# Mutations at the interface between a minibinder and PDE6δ

The target was the delta subunit of retinal rod cGMP phosphodiesterase (PDE6δ), a protein that carries the lipid tails of prenylated proteins in a hydrophobic pocket. The site examined was formed largely by β-strands, with adjoining loops and short helices.

Target sequence: MSSDEDRAKEILKGFRLNWMNLRDAESGKVLWQGTDDLSMPEVEHEARVPKKILKCKAVSRELNFSSAEQMEKFRLEQKVYFKGQCLEEWFFEFGFVIPNSTNTWQSLIEAAPESQMMPANVLTGNVVIETKFYDDELLVSTSKVRLFYV

Starting binder, of 73 residues: GRRRDYPLGFYPDADNPERMALYAEAFAEAYADEVAGMSREEAAAFLRVIIAGMLDEEDEDEFVRLILDELFQ

Predicted starting complex, target first:
């Protein structure tokens, strides 16, 4: 049997994040789309999102991925850093992944009341989302995305 | 209660002084040009409008003070 490290490498080798949408959950309007593989660990990715996303009561995140390998409990742990300090941590679970499949994963992301939201000009360029991709307790990949509110 | 699933922005947390200090620094940087030439009292009034509703009133006063301390050294 391969070590946990060998299994993680095999899963990552067959994994691809194909595209992602961020959609205003109330109106259904797509506010941002990305086709870069934001799961790639070797670079700090950048995403330029419209300022108006901060006014949404909720955002639907639609994440399309392919996996050659079966996963028992595919899930994400995301840490939200502001100027290098982790301020929030989020958890999302997809579950079982069929081998050689392509899936669209919709997550609903609720926002704080608008009056409590930090302004875009305070946030822009200071927010880094660190995402850890897991199969159950096995860490597959860690990636980072820096956000700019434009 | 708030959910920890709020990725679109960050809110102040009065029970976390490190976070509040970090946010105060960021606010001072973001608004330095807009408050340039204002007195401390004028800048306070401006900042209160910007942060209205983010915190309870007592905590808003403290947050404004932290930001002003960054702006006016």
């Amino acid at each position: 049997m391969s070590s946990d490290e060998d299994r993680a490498k095999e899963i990552l080798k067959g994994f691809r994040l194909n595209w992602m949408n961020l959609r205003d959950a109330e109106s259904g309007k797509v506010l941002w789309q990305g086709t870069d593989d934001l799961s790639m660990p070797e670079v700090e990715h950048e995403a330029r999102v419209p300022k108006k996303i901060l006014k949404c009561k909720a955002v639907s995140r639609e994440l399309n991925f392919s996996s050659a390998e079966q996963m028992e409990k595919f899930r994400l742990e995301q840490k939200v850093y502001f100027k290098g300090q982790c301020l929030e941590e989020w958890f999302f679970e997809f579950g079982f992944v069929i081998p050689n499949s392509t899936n669209t994963w919709q997550s609903l992301i609720e926002a704080a009341p608008e009056s409590q939201m930090m302004p875009a000009n305070v946030l822009t360029g200071n927010v880094v989302i660190e995402t850890k991709f897991y199969d159950d307790e096995l860490l597959v990949s860690t990636s980072k995305v820096r956000l700019f509110y434009v | 209660g708030r959910r920890r699933d709020y990725p679109l922005g960050f809110y102040p947390d009065a029970d976390n002084p490190e976070r509040m200090a970090l946010y105060a620094e960021a606010f001072a940087e973001a608004y330095a040009d807009e408050v340039a030439g204002m007195s401390r009292e004028e800048a306070a009034a401006f900042l209160r409008v910007i942060i209205a509703g983010m915190l309870d009133e007592e905590d808003e006063d403290e947050f404004v003070r932290l930001i002003l301390d960054e702006l006016f050294q």

The binder met the site through its N-terminal loop, its first helix and a later loop. Each mutant was compared with the template, meaning the best design up to that point. All structures and outcomes were computed, so every verdict rests on a prediction and none on an experiment.

## 1. L22V and Y23Q

Following L22V and Y23Q, the binder was predicted to bind far less tightly, and the template was retained. Binder Leu22 had lain against target Phe82, Lys83 and Gln85, and binder Tyr23 against target Phe82, Leu87 and Met118. The mutant could not be placed reliably, but shortening one side chain and making the other polar plausibly uncovered this nonpolar patch.

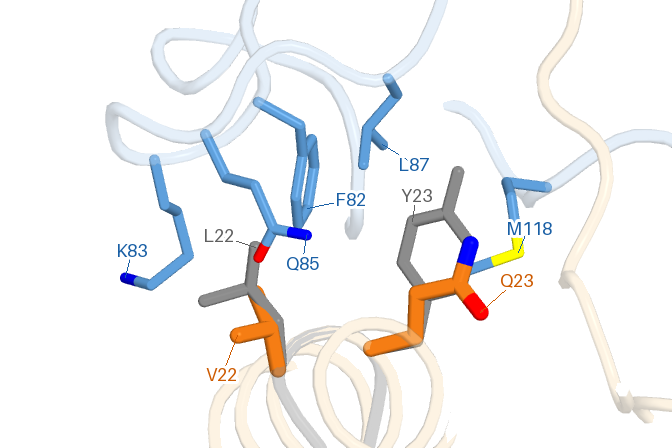
L22V and Y23Q overlaid on the template's pose near target Phe82, Leu87 and Met118, with old side chains gray, new ones orange and target residues blue. Here and below, any dashes link polar atoms that lie close in one sampled model; only those that persist from model to model count as bonds in the text.

## 2. R4Y and Y6F

R4Y with Y6F likely left complex formation unaffected, and neither was adopted. Unlike the arginine, binder Tyr4 settled against target Trp90 and Phe92 and formed hydrogen bonds to the target backbone. Binder position 6 moved from target Glu110, Ala111 and Ala112 to target Leu22, Trp90 and Ile109. Losses elsewhere, including the salt bridge from binder Arg19 to target Glu88, may have offset these gains.

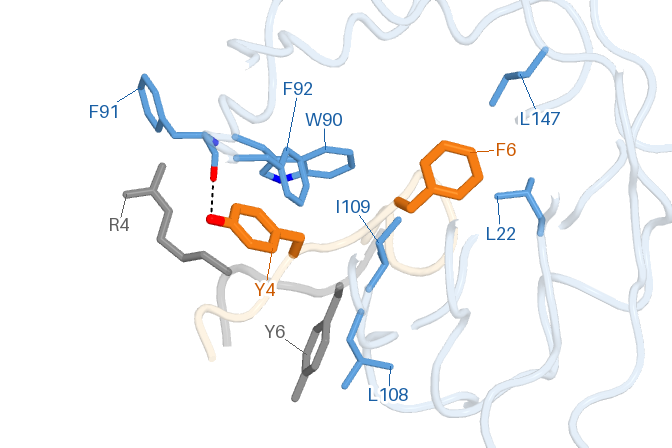
R4Y and Y6F in the mutant's pose, near target Trp90, Phe92 and Ile109.

## 3. A30F and M54V

With A30F and M54V present, the binder's predicted hold loosened greatly, so both were discarded. Binder Ala30 had rested on target Asn121 and Val122, and binder Met54 on target Gln116, Met118 and Pro119. No dependable structure emerged; the ring may have been too bulky, or the valine too short.

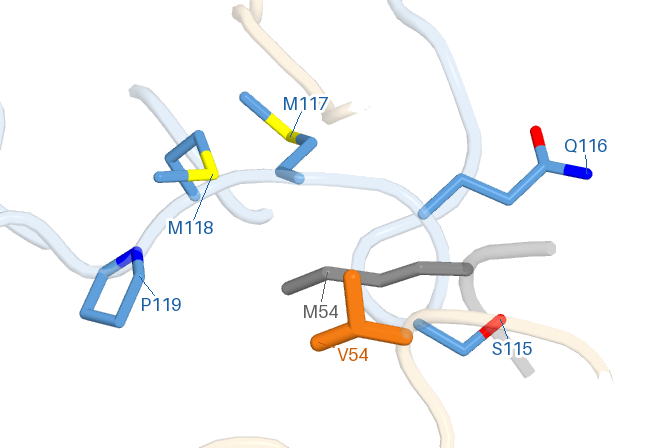
M54V beside target Gln116, Met118 and Pro119.

## 4. L8N and A30N

When L8N and A30N were introduced, predicted binding was weakened, and the template stood. Binder Leu8 had contacted target Ile53 and Val59, nonpolar neighbours that offer an amide no side-chain hydrogen bonds. The mutant's placement was uncertain, however, and a cost from binder Asn30 could not be excluded.

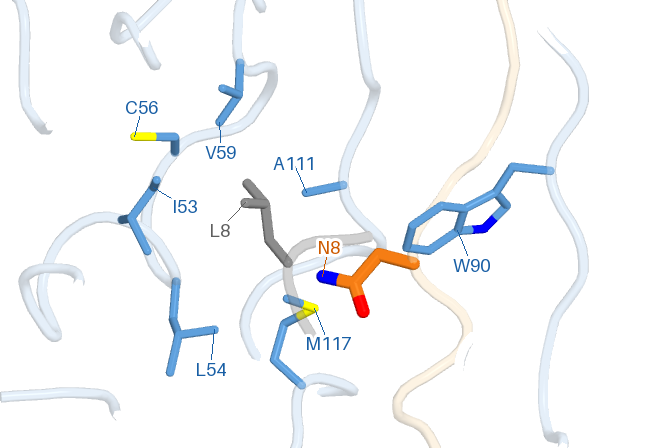
L8N overlaid on the template's pose, near target Ile53 and Val59.

## 5. F10I and Y11M

Following F10I and Y11M, the binder was predicted to bind more tightly, and this mutant became the template. Binder Ile10 kept the contacts with target Val80, Leu87, Met118 and Leu123 and the backbone hydrogen bond to Met118, while exchanging Val127 for Phe82. Binder Met11, like the tyrosine, touched target Ala112 and Gln116. Aliphatic side chains may have fitted better than rings, although the two effects were not separated.

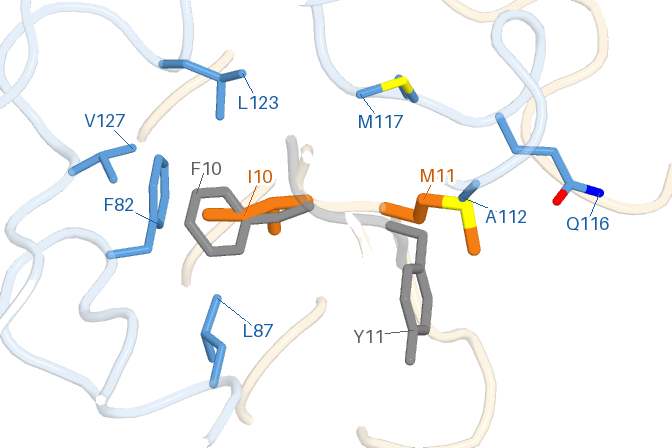
F10I and Y11M among target Phe82, Leu87, Ala112, Gln116 and Leu123.

## 6. Y6F and E29H

Y6F with E29H likely made little difference to complex formation, and the template was kept. Binder Tyr6, whose placement varied between predictions, here ran along target Glu89 to Phe92; Phe6 instead touched target Trp90 and Ile109. Binder His29 gave up the glutamate's salt bridge to target Lys83. Neither that bridge nor the tyrosine hydroxyl therefore seemed essential.

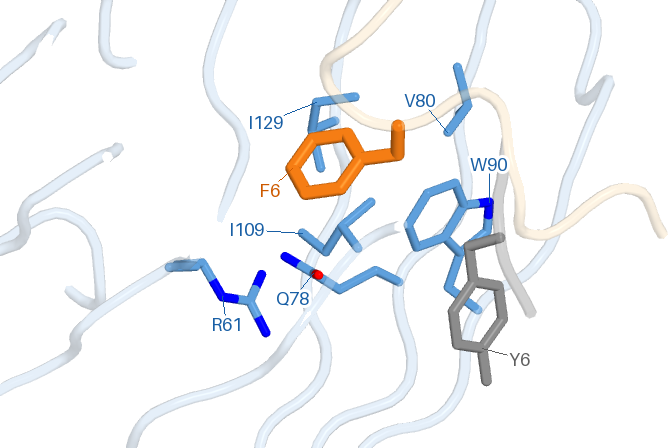
Y6F in the mutant's pose, near target Trp90 and Ile109.

## 7. G9V and R19I

With G9V and R19I present, the modelled hold loosened, and neither was carried forward. Binder Gly9 had only grazed target Met117, whereas Val9 reached target Leu123 and made a backbone hydrogen bond to target Met118. Yet binder Leu8 lost target Val59, and binder Ile10 lost target Phe82, suggesting a displaced loop. Binder Ile19 touched target Gln85 but lacked the arginine's contact and hydrogen bond with target Leu87.

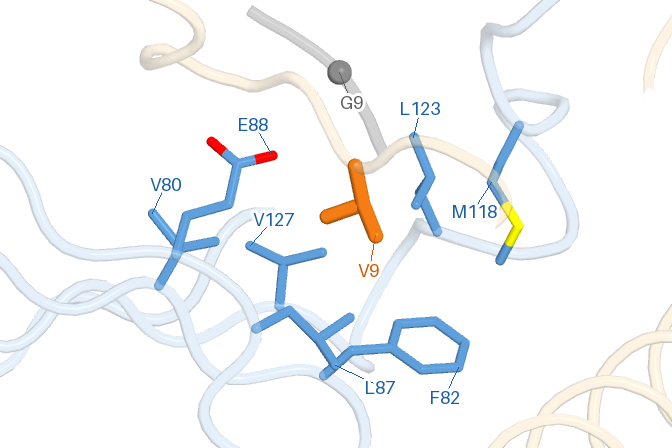
G9V near target Met118 and Leu123.

## 8. G9L and E29Y

When G9L and E29Y were introduced, predicted binding was greatly weakened, leaving the template unchanged. Binder Leu9 gained the same contacts as the valine had, with the same losses on either side. Binder Tyr29 replaced the bridge to target Lys83 with no lasting contact. Since losing that bridge had been tolerated before, suspicion fell on position 9, where glycine may allow a loop shape that larger residues disturb.

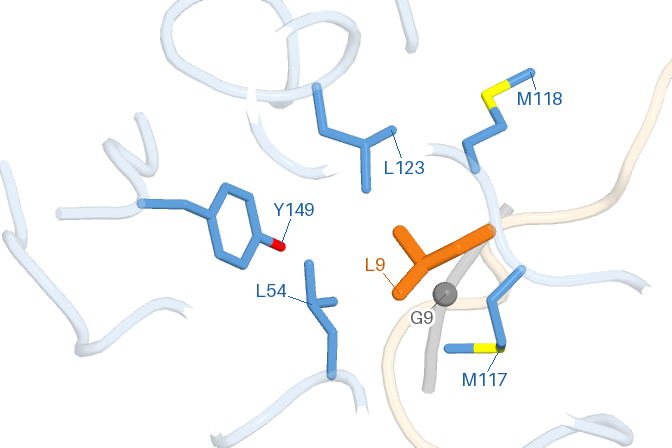
G9L near target Met117, Met118 and Leu123.

## 9. G1Q and L8Y

Following G1Q and L8Y, the binder was expected to bind more tightly, and both entered the template. Binder position 1 stayed clear of the target. Binder Tyr8 retained the leucine's contacts with target Ile53 and Val59, gave up those with Glu110 and Ala111, and reached target Leu22, Ile109 and Ile129. Its backbone also formed a hydrogen bond to target Tyr149. Fuller occupation of this hydrophobic pocket was the likeliest explanation, though L8Y was never tested alone.

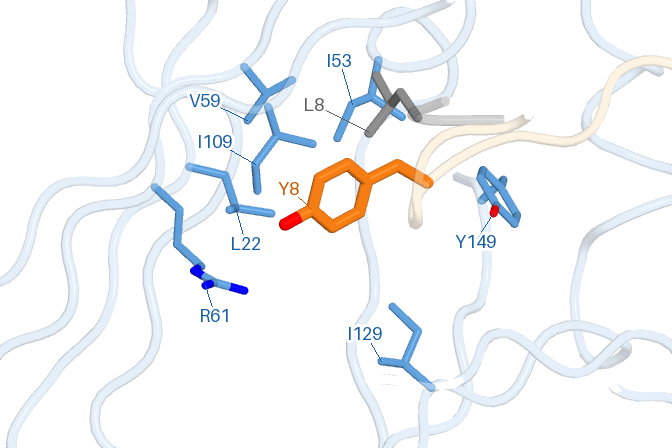
L8Y in the mutant's pose, among target Leu22, Ile53, Val59, Ile109, Ile129 and Tyr149.

## 10. M11I and A30Q

M11I with A30Q likely disfavored complex formation, and both were set aside. Binder Ile11 added target Ala112 and Met117 to the methionine's contact with Gln116, while binder Gln30 kept the alanine's partners. However, binder Tyr31 no longer lay against target Asn121, nor binder Met54 against target Pro119. The larger residue at position 30 may have pushed the helix away.

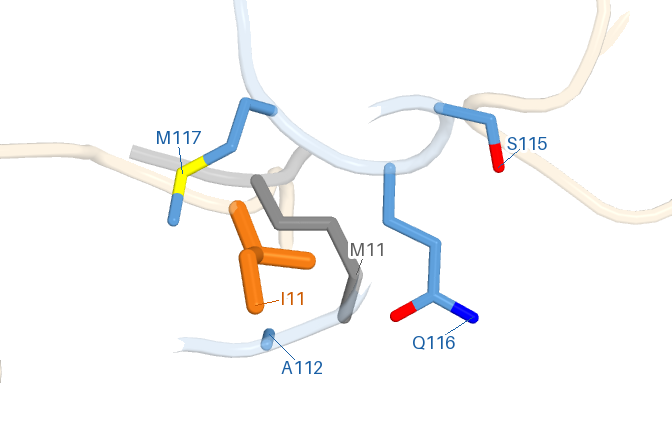
M11I beside target Ala112, Gln116 and Met117.

## 11. P7L and P12I

With P7L and P12I present, the predicted hold tightened, and the mutant became the template. Binder Pro7 had touched only target Trp90, whereas Leu7 extended to target Gln78, Ile109 and Ile129 as well. Binder Ile12 preserved the contact with target Met118, and binder Asp5 gained hydrogen bonds to target Glu88 and Ala112. Greater burial of nonpolar surface and a backbone freed from proline's constraints could both have contributed.

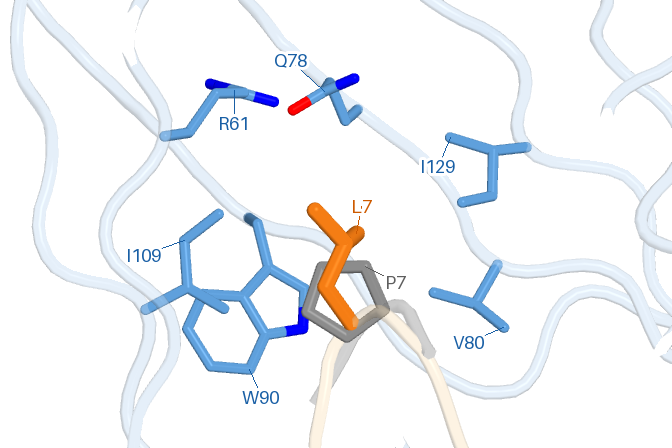
P7L among target Gln78, Trp90, Ile109 and Ile129.

## 12. R19V and I50W

When R19V and I50W were introduced, predicted binding was severely weakened, so the template remained. Binder Arg19 had rested against target Leu87, while binder Ile50, in the second helix, only brushed target Pro119. Without a reliable structure the cause was unclear: valine may have lacked reach, or tryptophan may have disturbed the binder's fold.

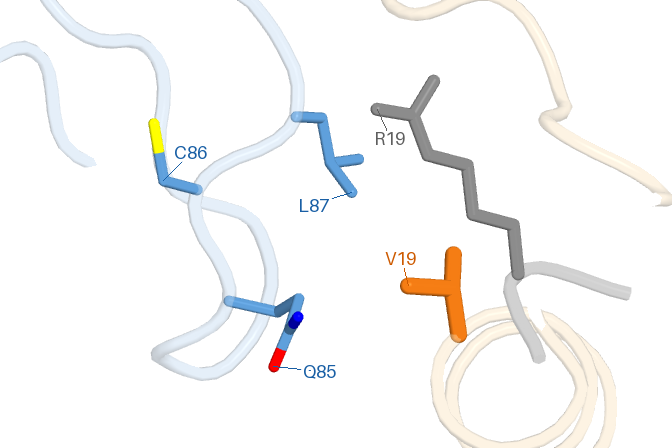
R19V beside target Gln85, Cys86 and Leu87.

## 13. L22T and M54S

Following L22T and M54S, the binder was predicted to bind much less tightly, and neither was kept. Binder Thr22 still touched target Phe82 and Lys83 but no longer Gln85. Binder Ser54 traded the methionine's contact with target Pro119 for a hydrogen bond to the backbone of target Ser115. That bond apparently did not compensate for shrinking two hydrophobic side chains.

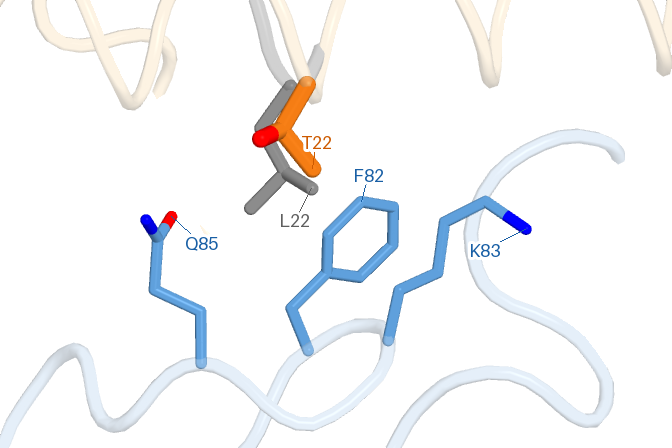
L22T beside target Phe82, Lys83 and Gln85.

## 14. R4G and Y23G

R4G with Y23G likely disfavored complex formation strongly, and the template was retained. Binder position 4 lost its firm contact with target Trp90. Binder Gly23 scarcely reached target Met118 and left target Phe82 and Leu87 altogether. Removing the ring probably opened a gap, and glycine also tends to destabilize helices.

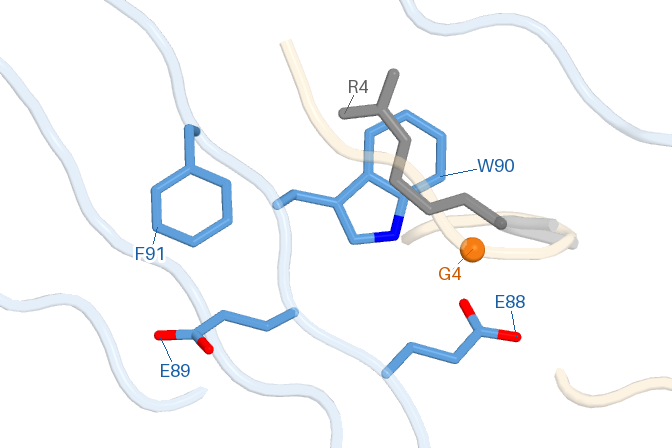
R4G near target Glu88, Glu89 and Trp90.

## 15. E25P and M54Q

With E25P and M54Q present, the computed hold loosened, and the mutant was dropped. Binder Glu25 had only skimmed target Lys83, and Pro25 made no persistent contact, but a proline within a helix can distort it. Binder Gln54 left target Pro119 for Gln116, forming a hydrogen bond there. Either helix strain or the lost nonpolar contact could have been responsible.

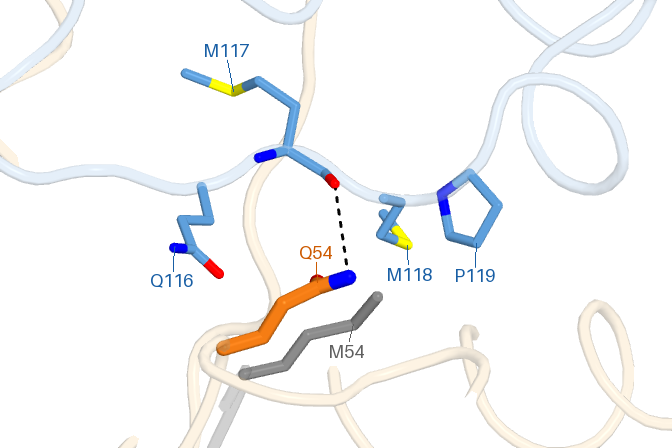
M54Q near target Gln116 and Pro119.

## 16. R4V and Y23M

When R4V and Y23M were introduced, predicted binding was greatly weakened, and the template stood. The binder shifted on the target, with its Val4 leaving target Trp90 and its Asp5 leaving target Glu88. Binder Met23 kept target Phe82 and Met118 but lost Leu87. Together with the glutamine and glycine mutants, this suggested that position 23 needed a broad ring rather than hydrophobicity alone.

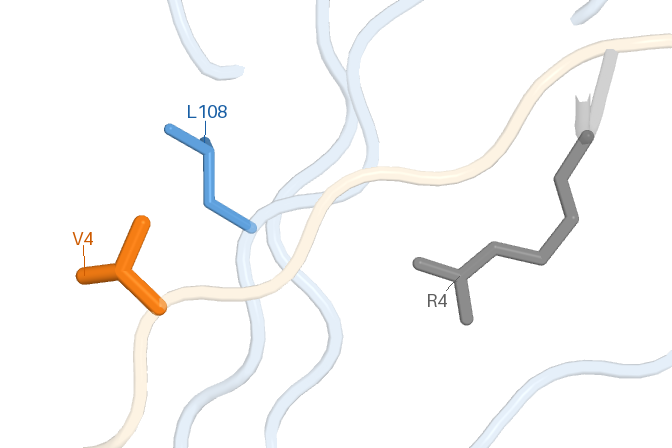
R4V in the mutant's pose, near target Leu108.

## 17. R19I and I50Y

Following R19I and I50Y, the binder was expected to bind far less tightly, so neither was adopted. Binder Ile19 kept target Leu87 and added Gln85, while binder Tyr50 lost the isoleucine's faint contact with target Pro119. These local changes explained little, although binder Asp5 and Tyr6 also lost hydrogen bonds to the target.

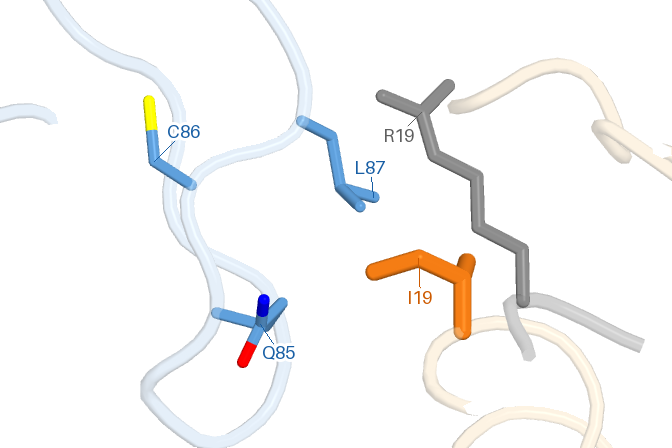
R19I beside target Gln85, Cys86 and Leu87.

## 18. L7A and Y31F

L7A with Y31F likely disfavored complex formation by a wide margin, and the template was kept. Binder Ala7 touched only target Val59, abandoning the leucine's place among target Gln78, Trp90, Ile109 and Ile129. Binder Phe31 remained against target Asn121 but lacked the hydroxyl for a hydrogen bond. Both losses plausibly mattered.

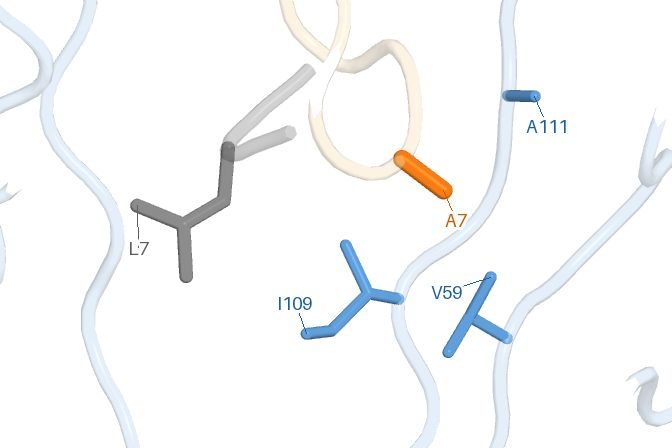
L7A in the mutant's pose, near target Val59, Ile109 and Ala111.

## The resulting design

The best design was mutant 11, carrying G1Q, P7L, L8Y, F10I, Y11M and P12I. Its interface was modelled with confidence, and it was predicted to bind far better than the starting binder.

Final sequence: QRRRDYLYGIMIDADNPERMALYAEAFAEAYADEVAGMSREEAAAFLRVIIAGMLDEEDEDEFVRLILDELFQ

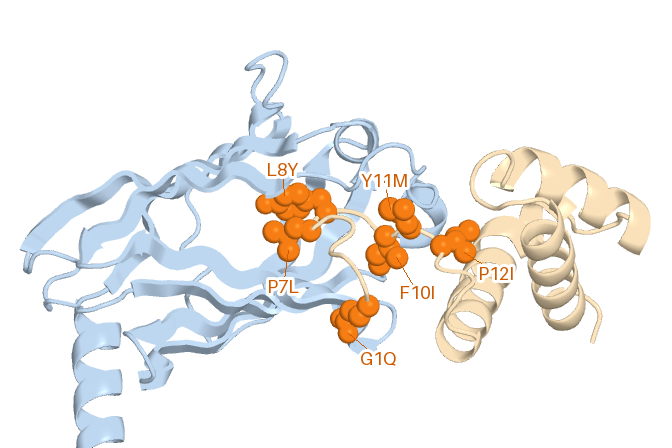
The final complex, with the target pale blue, the binder pale orange and side chains that differ from the start as orange spheres.

## What the predictions favored

Because mutations came in pairs, preferences at single positions remained inferences. Above all, the predictions favored substantial hydrophobic side chains in the binder's N-terminal loop: Leu7 against target Trp90, Ile109 and Ile129; Tyr8 among target Leu22, Ile53 and Val59; and Ile10 against target Val80, Phe82, Leu87 and Leu123. Binder Gly9 was best left small, while binder Met11 and Ile12 suited the target loop around Met117 and Met118.

On the binder's first helix, they favored the long Arg19 beside target Leu87, Leu22 and aromatic Tyr23 over target Phe82, and small Ala30 and hydrogen-bonding Tyr31 at target Asn121. Binder Met54 was preferred against target Pro119. Binder positions 4, 6 and 29 tolerated some substitutions.

The changes to avoid in the binder were smaller or more polar residues at positions 7, 8, 22, 23 and 54, added bulk at 9, 30 and 50, β-branched residues at 19, and proline within the first helix. New hydrogen bonds did not rescue predicted binding in mutants that gave up hydrophobic packing.